# Side-chain changes in a nanobody directed at a KOW domain-containing protein

The target was a KOW domain-containing protein from Pseudomonadaceae, or possibly one domain of it: MPTKRGSEIKVGDLIHLGLGERTGRVVEFKTHPRLAELNPGITGRVAVTDRGSITIIDQAPIRIPE

The starting nanobody (VHH), which served as the first working design, was: EVQLVESGGGVVQPGGSLRLSCAASGFTIGDHDMYWYRQAAGIERELIAAIINVDYPLYVDSVKGRFTISRDNSENTMYLQMNSLRAEDTGLYYCATLQVEPGGDLKTYWGQGTLVTVSS

Predicted complex (target, then binder):
């Protein structure tokens, strides 16, 4: 199962939105308004896709399609 | 028509456990960030836990090790398992989701809250 580090995801990438087969193409990123409140050592971005939005953690693996 | 409905709040003794549920409708929870907040009397609403990415849970230090966030995508429901409860955990617990469409603004959707009272 292929993955990318969250920091490596870019506009145009196709990413999985959950554990199943659902995917979305990243169209933009936005700043997450609350992420630092949970853990100051964690960084990430809101990935806005054509099928939904999820926060990606820079240090975490993100599932990508083959 | 995004809706979130919390349940499972109640009165427990210190050291006790409760499991909160957040039933979602109008969207698929597996495609979105999901959050738990709480609000004690006279205090600002506090973010305490999140599931972001693909099942990546995060917690503030005050609940870490005691609370577990999870979700069941087949039931479109998120949970908060609360163990080793303390008096300071007393408050109104809300679930929330953060959504944005391409070209739009970030928007937070809230439930109505469920009351947790930890009394000695």
């Amino acid at each position: 199962m292929p993955t990318k580090r969250g920091s490596e995801i870019k506009v145009g990438d196709l990413i999985h939105l959950g554990l199943g087969e659902r995917t979305g193409r990243v169209v933009e990123f936005k700043t997450h308004p609350r992420l630092a409140e949970l853990n100051p050592g964690i960084t990430g971005r809101v990935a806005v896709t054509d099928r939904g939005s999820i926060t990606i953690i820079d240090q975490a693996p993100i599932r990508i399609p083959e | 028509e995004v809706q979130l409905v919390e349940s499972g709040g109640g009165v427990v003794q210190p050291g006790g456990s409760l499991r909160l549920s957040c039933a979602a409708s109008g969207f698929t929870i597996g495609d979105h960030d999901m959050y738990w907040y709480r609000q004690a009397a006279g205090i600002e609403r506090e973010l305490i836990a999140a599931i972001i990415n693909v099942d990546y849970p995060l917690y503030v230090d005050s609940v870490k090790g005691r609370f577990t966030i999870s979700r069941d995508n087949s039931e479109n429901t998120m949970y908060l398992q609360m163990n080793s409860l303390r008096a300071e955990d007393t408050g109104l617990y809300y679930c929330a989701t953060l959504q944005v469409e391409p070209g739009g603004d970030l928007k937070t959707y809230w439930g109505q809250g469920t009351l947790v009272t930890v009394s000695s």

Residues are numbered sequentially along each chain, without an antibody numbering scheme. All structures and outcomes are computational predictions that have not been checked by experiment.

The site centred on the target strand from Ser53 to Ile57. In the binder's CDR1, Asp33 hydrogen-bonded to target Thr55, and Asp31 formed a salt bridge with target Arg22. CDR2 lay against the same strand, while CDR3 reached target Val27, Glu28, Lys30 and Val48. Framework residues met target Arg34 and Leu38.

## 1. V54P

The CDR2 change V54P was predicted to be tolerated, but offered no advantage and was not kept. Valine had touched target Gly18 and Leu19, whereas proline reached only Leu19. Binder Asn53 gained a hydrogen bond to the backbone of target Leu17 and contact with Ile54, which may have offset the loss.

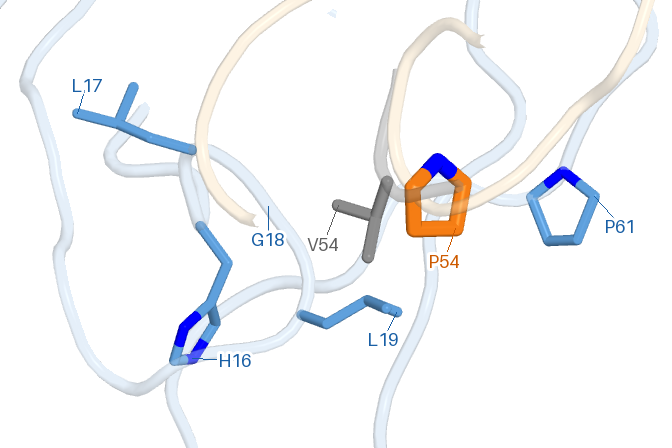
V54P near target Gly18 and Leu19, with the old side chain in gray, the new one in orange and target residues in blue. Dashes in these pictures mark polar contacts in a single prediction; a bond that most other predictions lack is treated as absent in the text.

## 2. P102W

With P102W in CDR3, the modelled interface deteriorated. Proline had rested on target Val27 and Val48, but tryptophan found no stable partner, and the backbone hydrogen bond from binder Gly103 to target Glu28 disappeared. A compact, rigid ring probably suited this hydrophobic patch better than a bulky aromatic one.

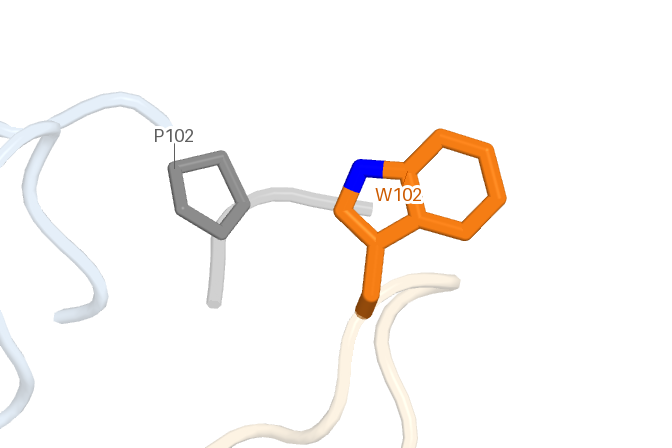
P102W, with the old binder laid onto the new pose and no target residue near enough to draw.

## 3. D31Y

D31Y left the modelled interface about as good as before, and aspartate was retained. Tyrosine gave up the salt bridge to target Arg22 and the contact with Leu17, but still lay against Arg22 and also reached Gly20. The charge pair therefore seemed replaceable.

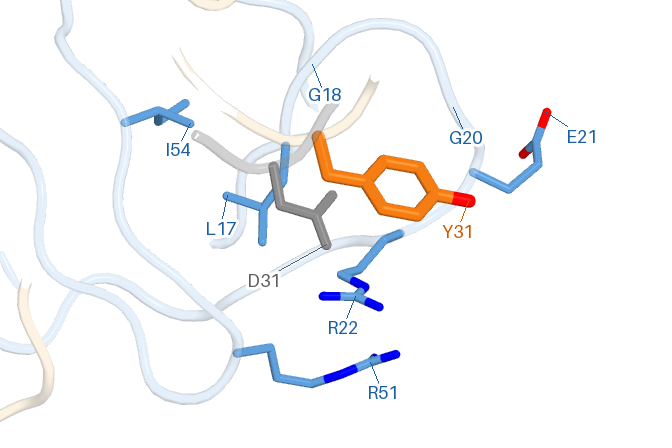
D31Y with target Leu17, Gly20 and Arg22.

## 4. I52T

The I52T design was expected to bind about as well as the working design, which stayed in place. The smaller, more polar threonine kept contact with target Thr55 but lost Ile57. Binder Asp33 also lost its hydrogen bond to the Thr55 backbone, while binder Asn53 gained contact with target Ile54. The contacts did not explain why the losses cost so little.

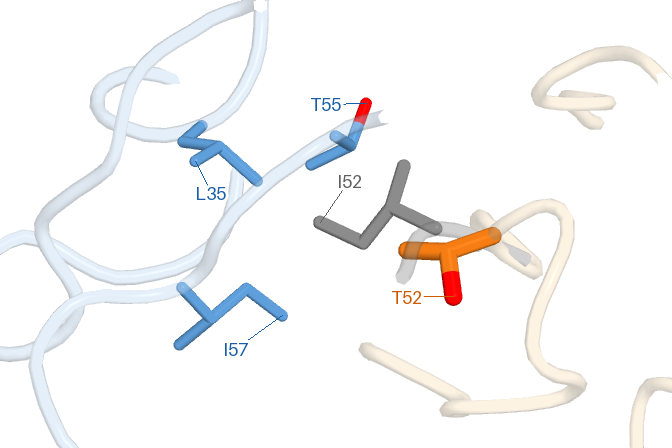
I52T beside target Leu35, Thr55 and Ile57.

## 5. Q99L

Q99L was predicted to be damaging. Glutamine had only grazed target Ser53, and leucine made no lasting contact. However, binder Val100 lost target Lys30, and binder Pro102 left Val27 and Val48, suggesting that Gln99 helped to shape CDR3 for its neighbours.

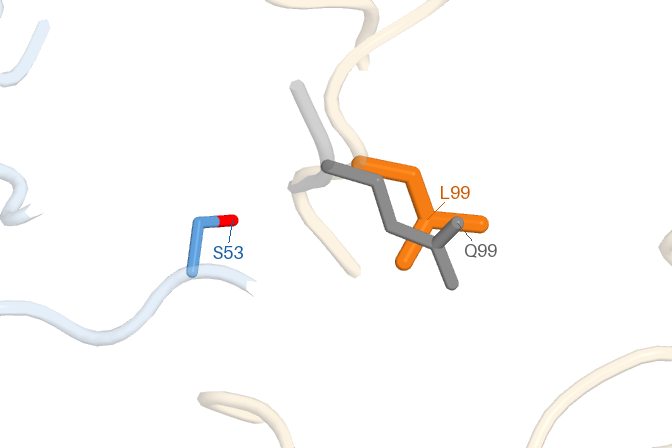
Q99L beside target Ser53.

## 6. P102L+G103K

A weaker binder was expected from P102L+G103K. Neither new residue engaged the target steadily, so the contacts with its Val27 and Val48 and the backbone hydrogen bond to its Glu28 were lost. Proline restricts a backbone and glycine permits unusual turns, so replacing both may have reshaped the loop. Their separate effects could not be resolved.

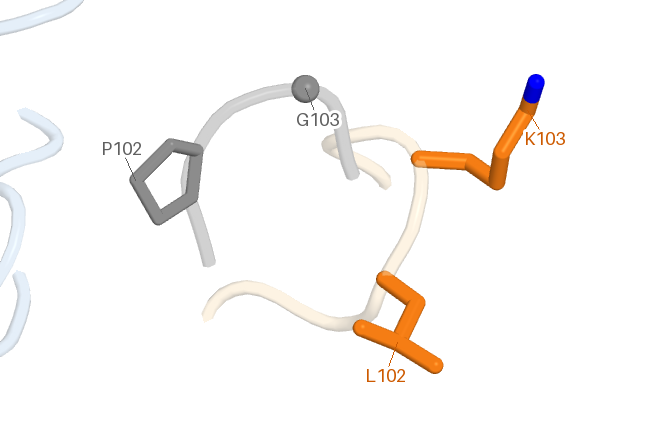
P102L+G103K, with the old binder superimposed on the new pose and no target residue close enough to show.

## 7. V100L

The modelled interface deteriorated under V100L. Leucine touched target Val48 and Ser53 but lacked valine's contact with Lys30 and its backbone hydrogen bond to Ser53. Binder Pro102 also came away from target Val27 and Val48. The longer side chain probably kept the loop from settling close to the surface.

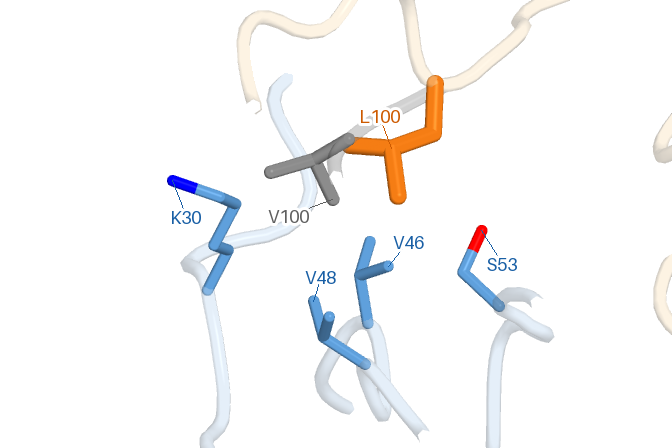
V100L among target Lys30, Val46, Val48 and Ser53.

## 8. I52E+V54P

The combination I52E+V54P was predicted to be severely damaging. The binder could no longer be placed reliably, so no new contacts could be read. Because V54P alone had been tolerated, glutamate was the likelier cause, by itself or together with proline. It would put a charge where isoleucine had covered target Thr55 and the hydrophobic Ile57.

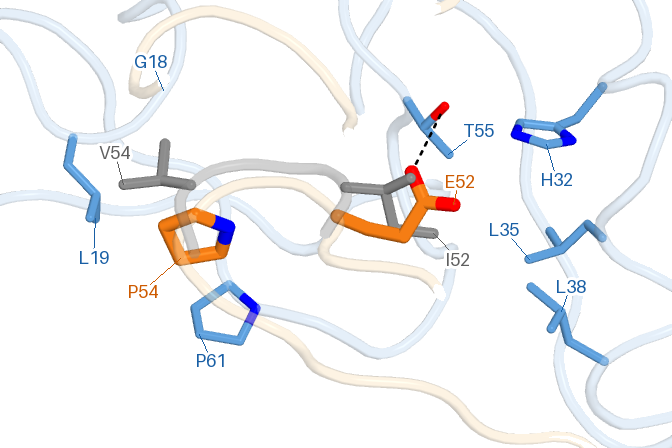
I52E+V54P with target Gly18, Leu19, Leu35 and Thr55.

## 9. D33H

D33H was expected to give a much weaker binder. Aspartate had lain against target Ile54 and hydrogen-bonded to both the backbone and the side chain of Thr55. With histidine, no dependable binding arrangement emerged. The larger ring presumably could not reproduce the bonding geometry of a small carboxylate.

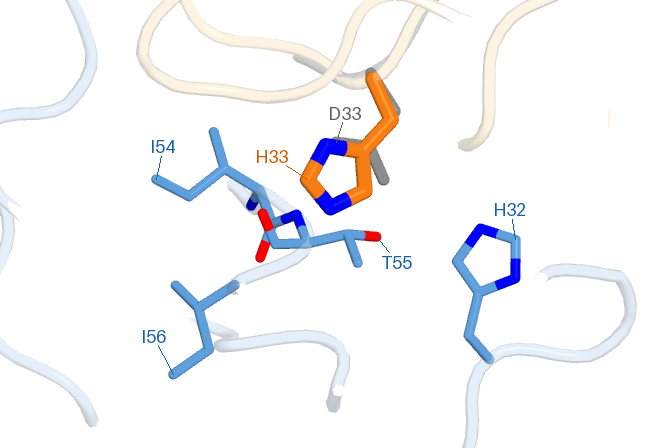
D33H laid onto the earlier design's pose, with target His32, Ile54, Thr55 and Ile56.

## 10. L98I+V100P

L98I+V100P made the modelled interface deteriorate. Leu98 had contacted target His32 and Pro33, whereas isoleucine merely brushed Ser53. Proline kept target Val48 but lost Lys30 and the backbone hydrogen bond to Ser53, possibly because it has no amide hydrogen. Binder Pro102 lost its partners too, and new CDR1 contacts with target Gly52 and Ser53 apparently did not compensate. Neither change could be blamed alone.

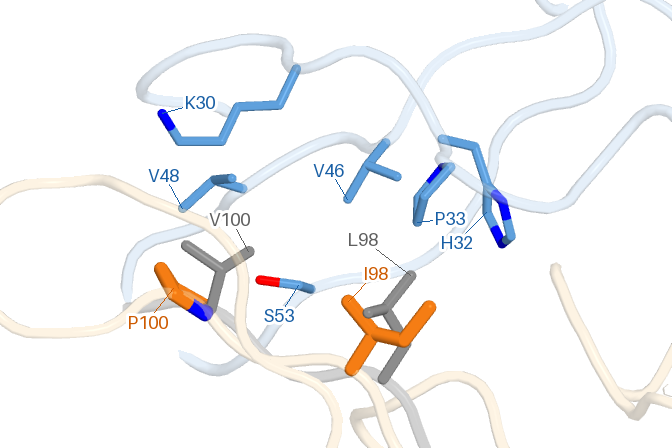
L98I+V100P with target Lys30, His32, Pro33, Val48 and Ser53.

## 11. H32Y

H32Y, in the binder's CDR1, was predicted to be advantageous and entered the working design. Histidine had made only marginal contact with target Gly52, Ser53 and Ile54, while tyrosine settled against Gly52. Glycine leaves the backbone exposed, which may have offered the broader aromatic ring a flat resting place.

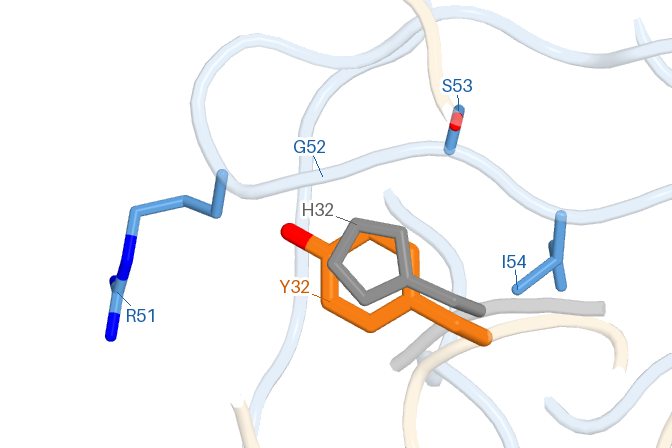
H32Y alongside target Arg51, Gly52, Ser53 and Ile54.

## 12. N53T

Adding N53T to the H32Y design was expected to weaken binding. In that working design's model, asparagine lightly touched target Ile54, Thr55, Ile57, Ala60 and Ile62, whereas threonine skimmed only Ile54. Neighbouring binder Val54 lost target Gly18 and Arg63. Branching close to the backbone may have disturbed the CDR2 turn.

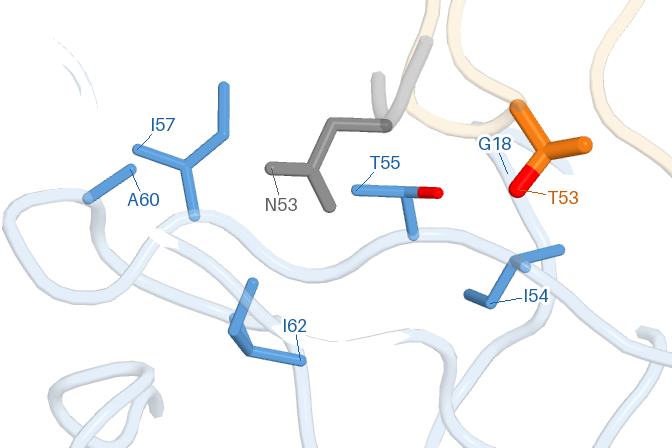
N53T with target Ile54, Thr55, Ile57, Ala60 and Ile62.

## 13. I52V

With I52V the modelled interface improved, and the change was carried forward alongside H32Y. Valine preserved the contacts with target Thr55 and Ile57, while binder Asn53 gained contact with Ile57 and a hydrogen bond to the backbone of target Pro61. A shorter side chain may have let CDR2 sit closer. The similarly sized threonine had brought no benefit in the starting design, so staying nonpolar probably mattered too.

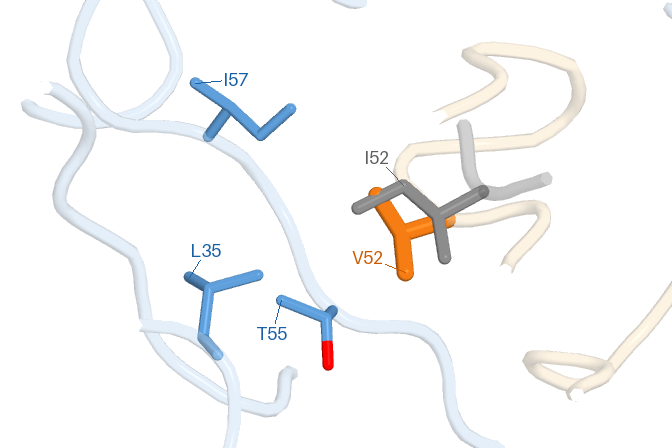
I52V beside target Leu35, Thr55 and Ile57.

## 14. N53H

The change N53H was predicted to be damaging. Histidine kept the backbone pairing with target Thr55 and lay against Ile54, Ile56 and Ile62, but lacked asparagine's hydrogen bonds to the backbones of Ile57 and Pro61. Binder Gly30 also lost its backbone bond to target Gly18. Together with N53T, this suggested a preference for a small, unbranched-at-the-base amide.

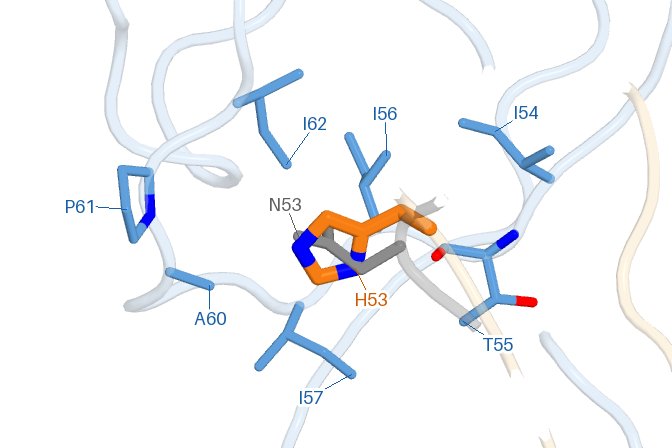
N53H with target Ile54 to Ile57, Pro61 and Ile62.

## 15. I29F+V100A

The I29F+V100A design was expected to be a stronger binder and became the working design. Binder position 29 had no persistent target contact before or after. Alanine kept target Lys30 and Val48 and restored the backbone hydrogen bond to Ser53, absent from the preceding working design, although binder Asn53 lost its bond to target Pro61. A closer fit for alanine would agree with the V100L result, but phenylalanine may have contributed indirectly, and neither change was tried alone.

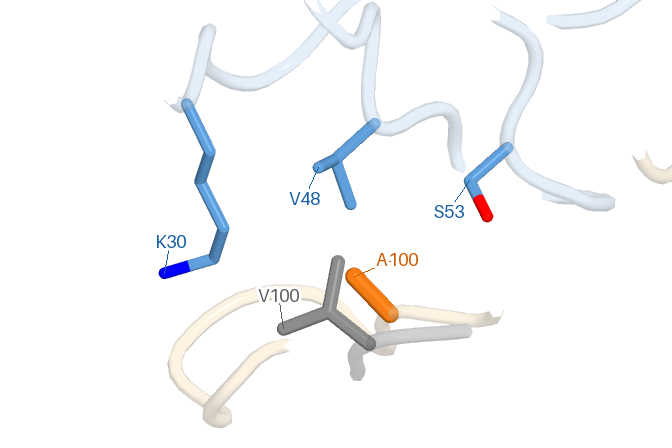
V100A with target Lys30, Val48 and Ser53.

## 16. Q99L

When Q99L was applied to the updated working design, the modelled interface again deteriorated. Both residues made only glancing contact with target Ser53, and this time the loss was the backbone bond between binder Gly30 and target Gly18. An indirect structural role for glutamine remained plausible, though the contacts did not establish one.

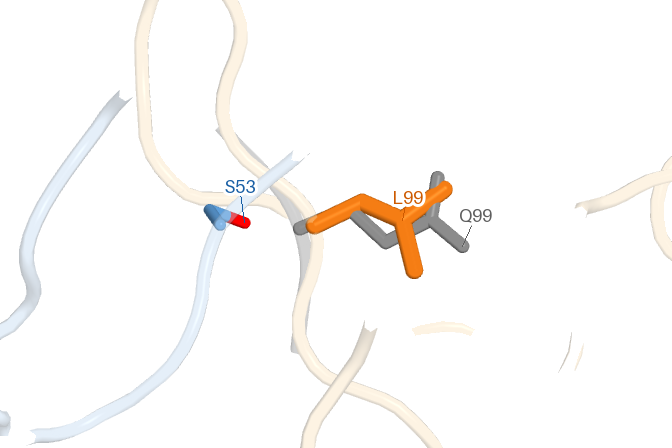
Q99L next to target Ser53.

## The final design and the preferences of the site

The best design carried I29F+H32Y+I52V+V100A: EVQLVESGGGVVQPGGSLRLSCAASGFTFGDYDMYWYRQAAGIERELIAAIVNVDYPLYVDSVKGRFTISRDNSENTMYLQMNSLRAEDTGLYYCATLQAEPGGDLKTYWGQGTLVTVSS

Its interface was modelled with confidence, and it was expected to be a much stronger binder than the starting nanobody.

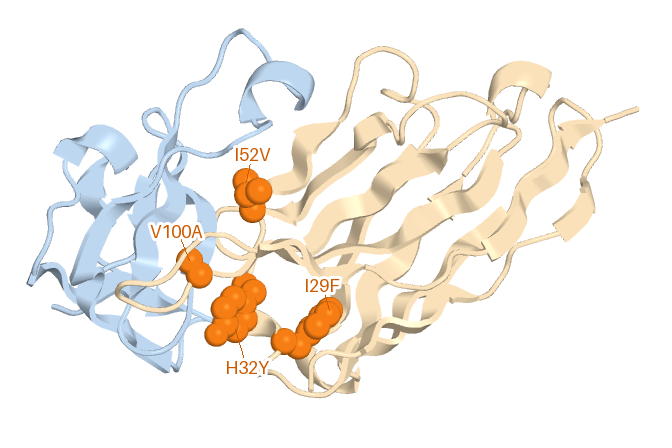
The whole final complex, with the target in pale blue, the binder in pale orange and side chains that differ from the start as orange spheres.

Along the target's central strand, the predictions favoured binder Asp33 and Asn53 as compact hydrogen-bonding partners for Thr55, a small hydrophobic residue at position 52 against target Thr55 and Ile57, and tyrosine at position 32 over target Gly52. Binder positions 31 and 54 each tolerated the one substitute tried. Binder Tyr35, Tyr37, Leu47, Leu58 and Val60 covered target His32, Arg34 and Leu38 but were never varied.

In CDR3, the predictions favoured keeping Gln99, Pro102 against target Val27 and Val48, and Gly103 beside target Glu28. A small residue appeared to suit position 100, although alanine was assessed only together with Phe29. They argued against added bulk at binder positions 33, 100 and 102, threonine or histidine at 53, leucine at 99 and, probably, a negative charge at 52.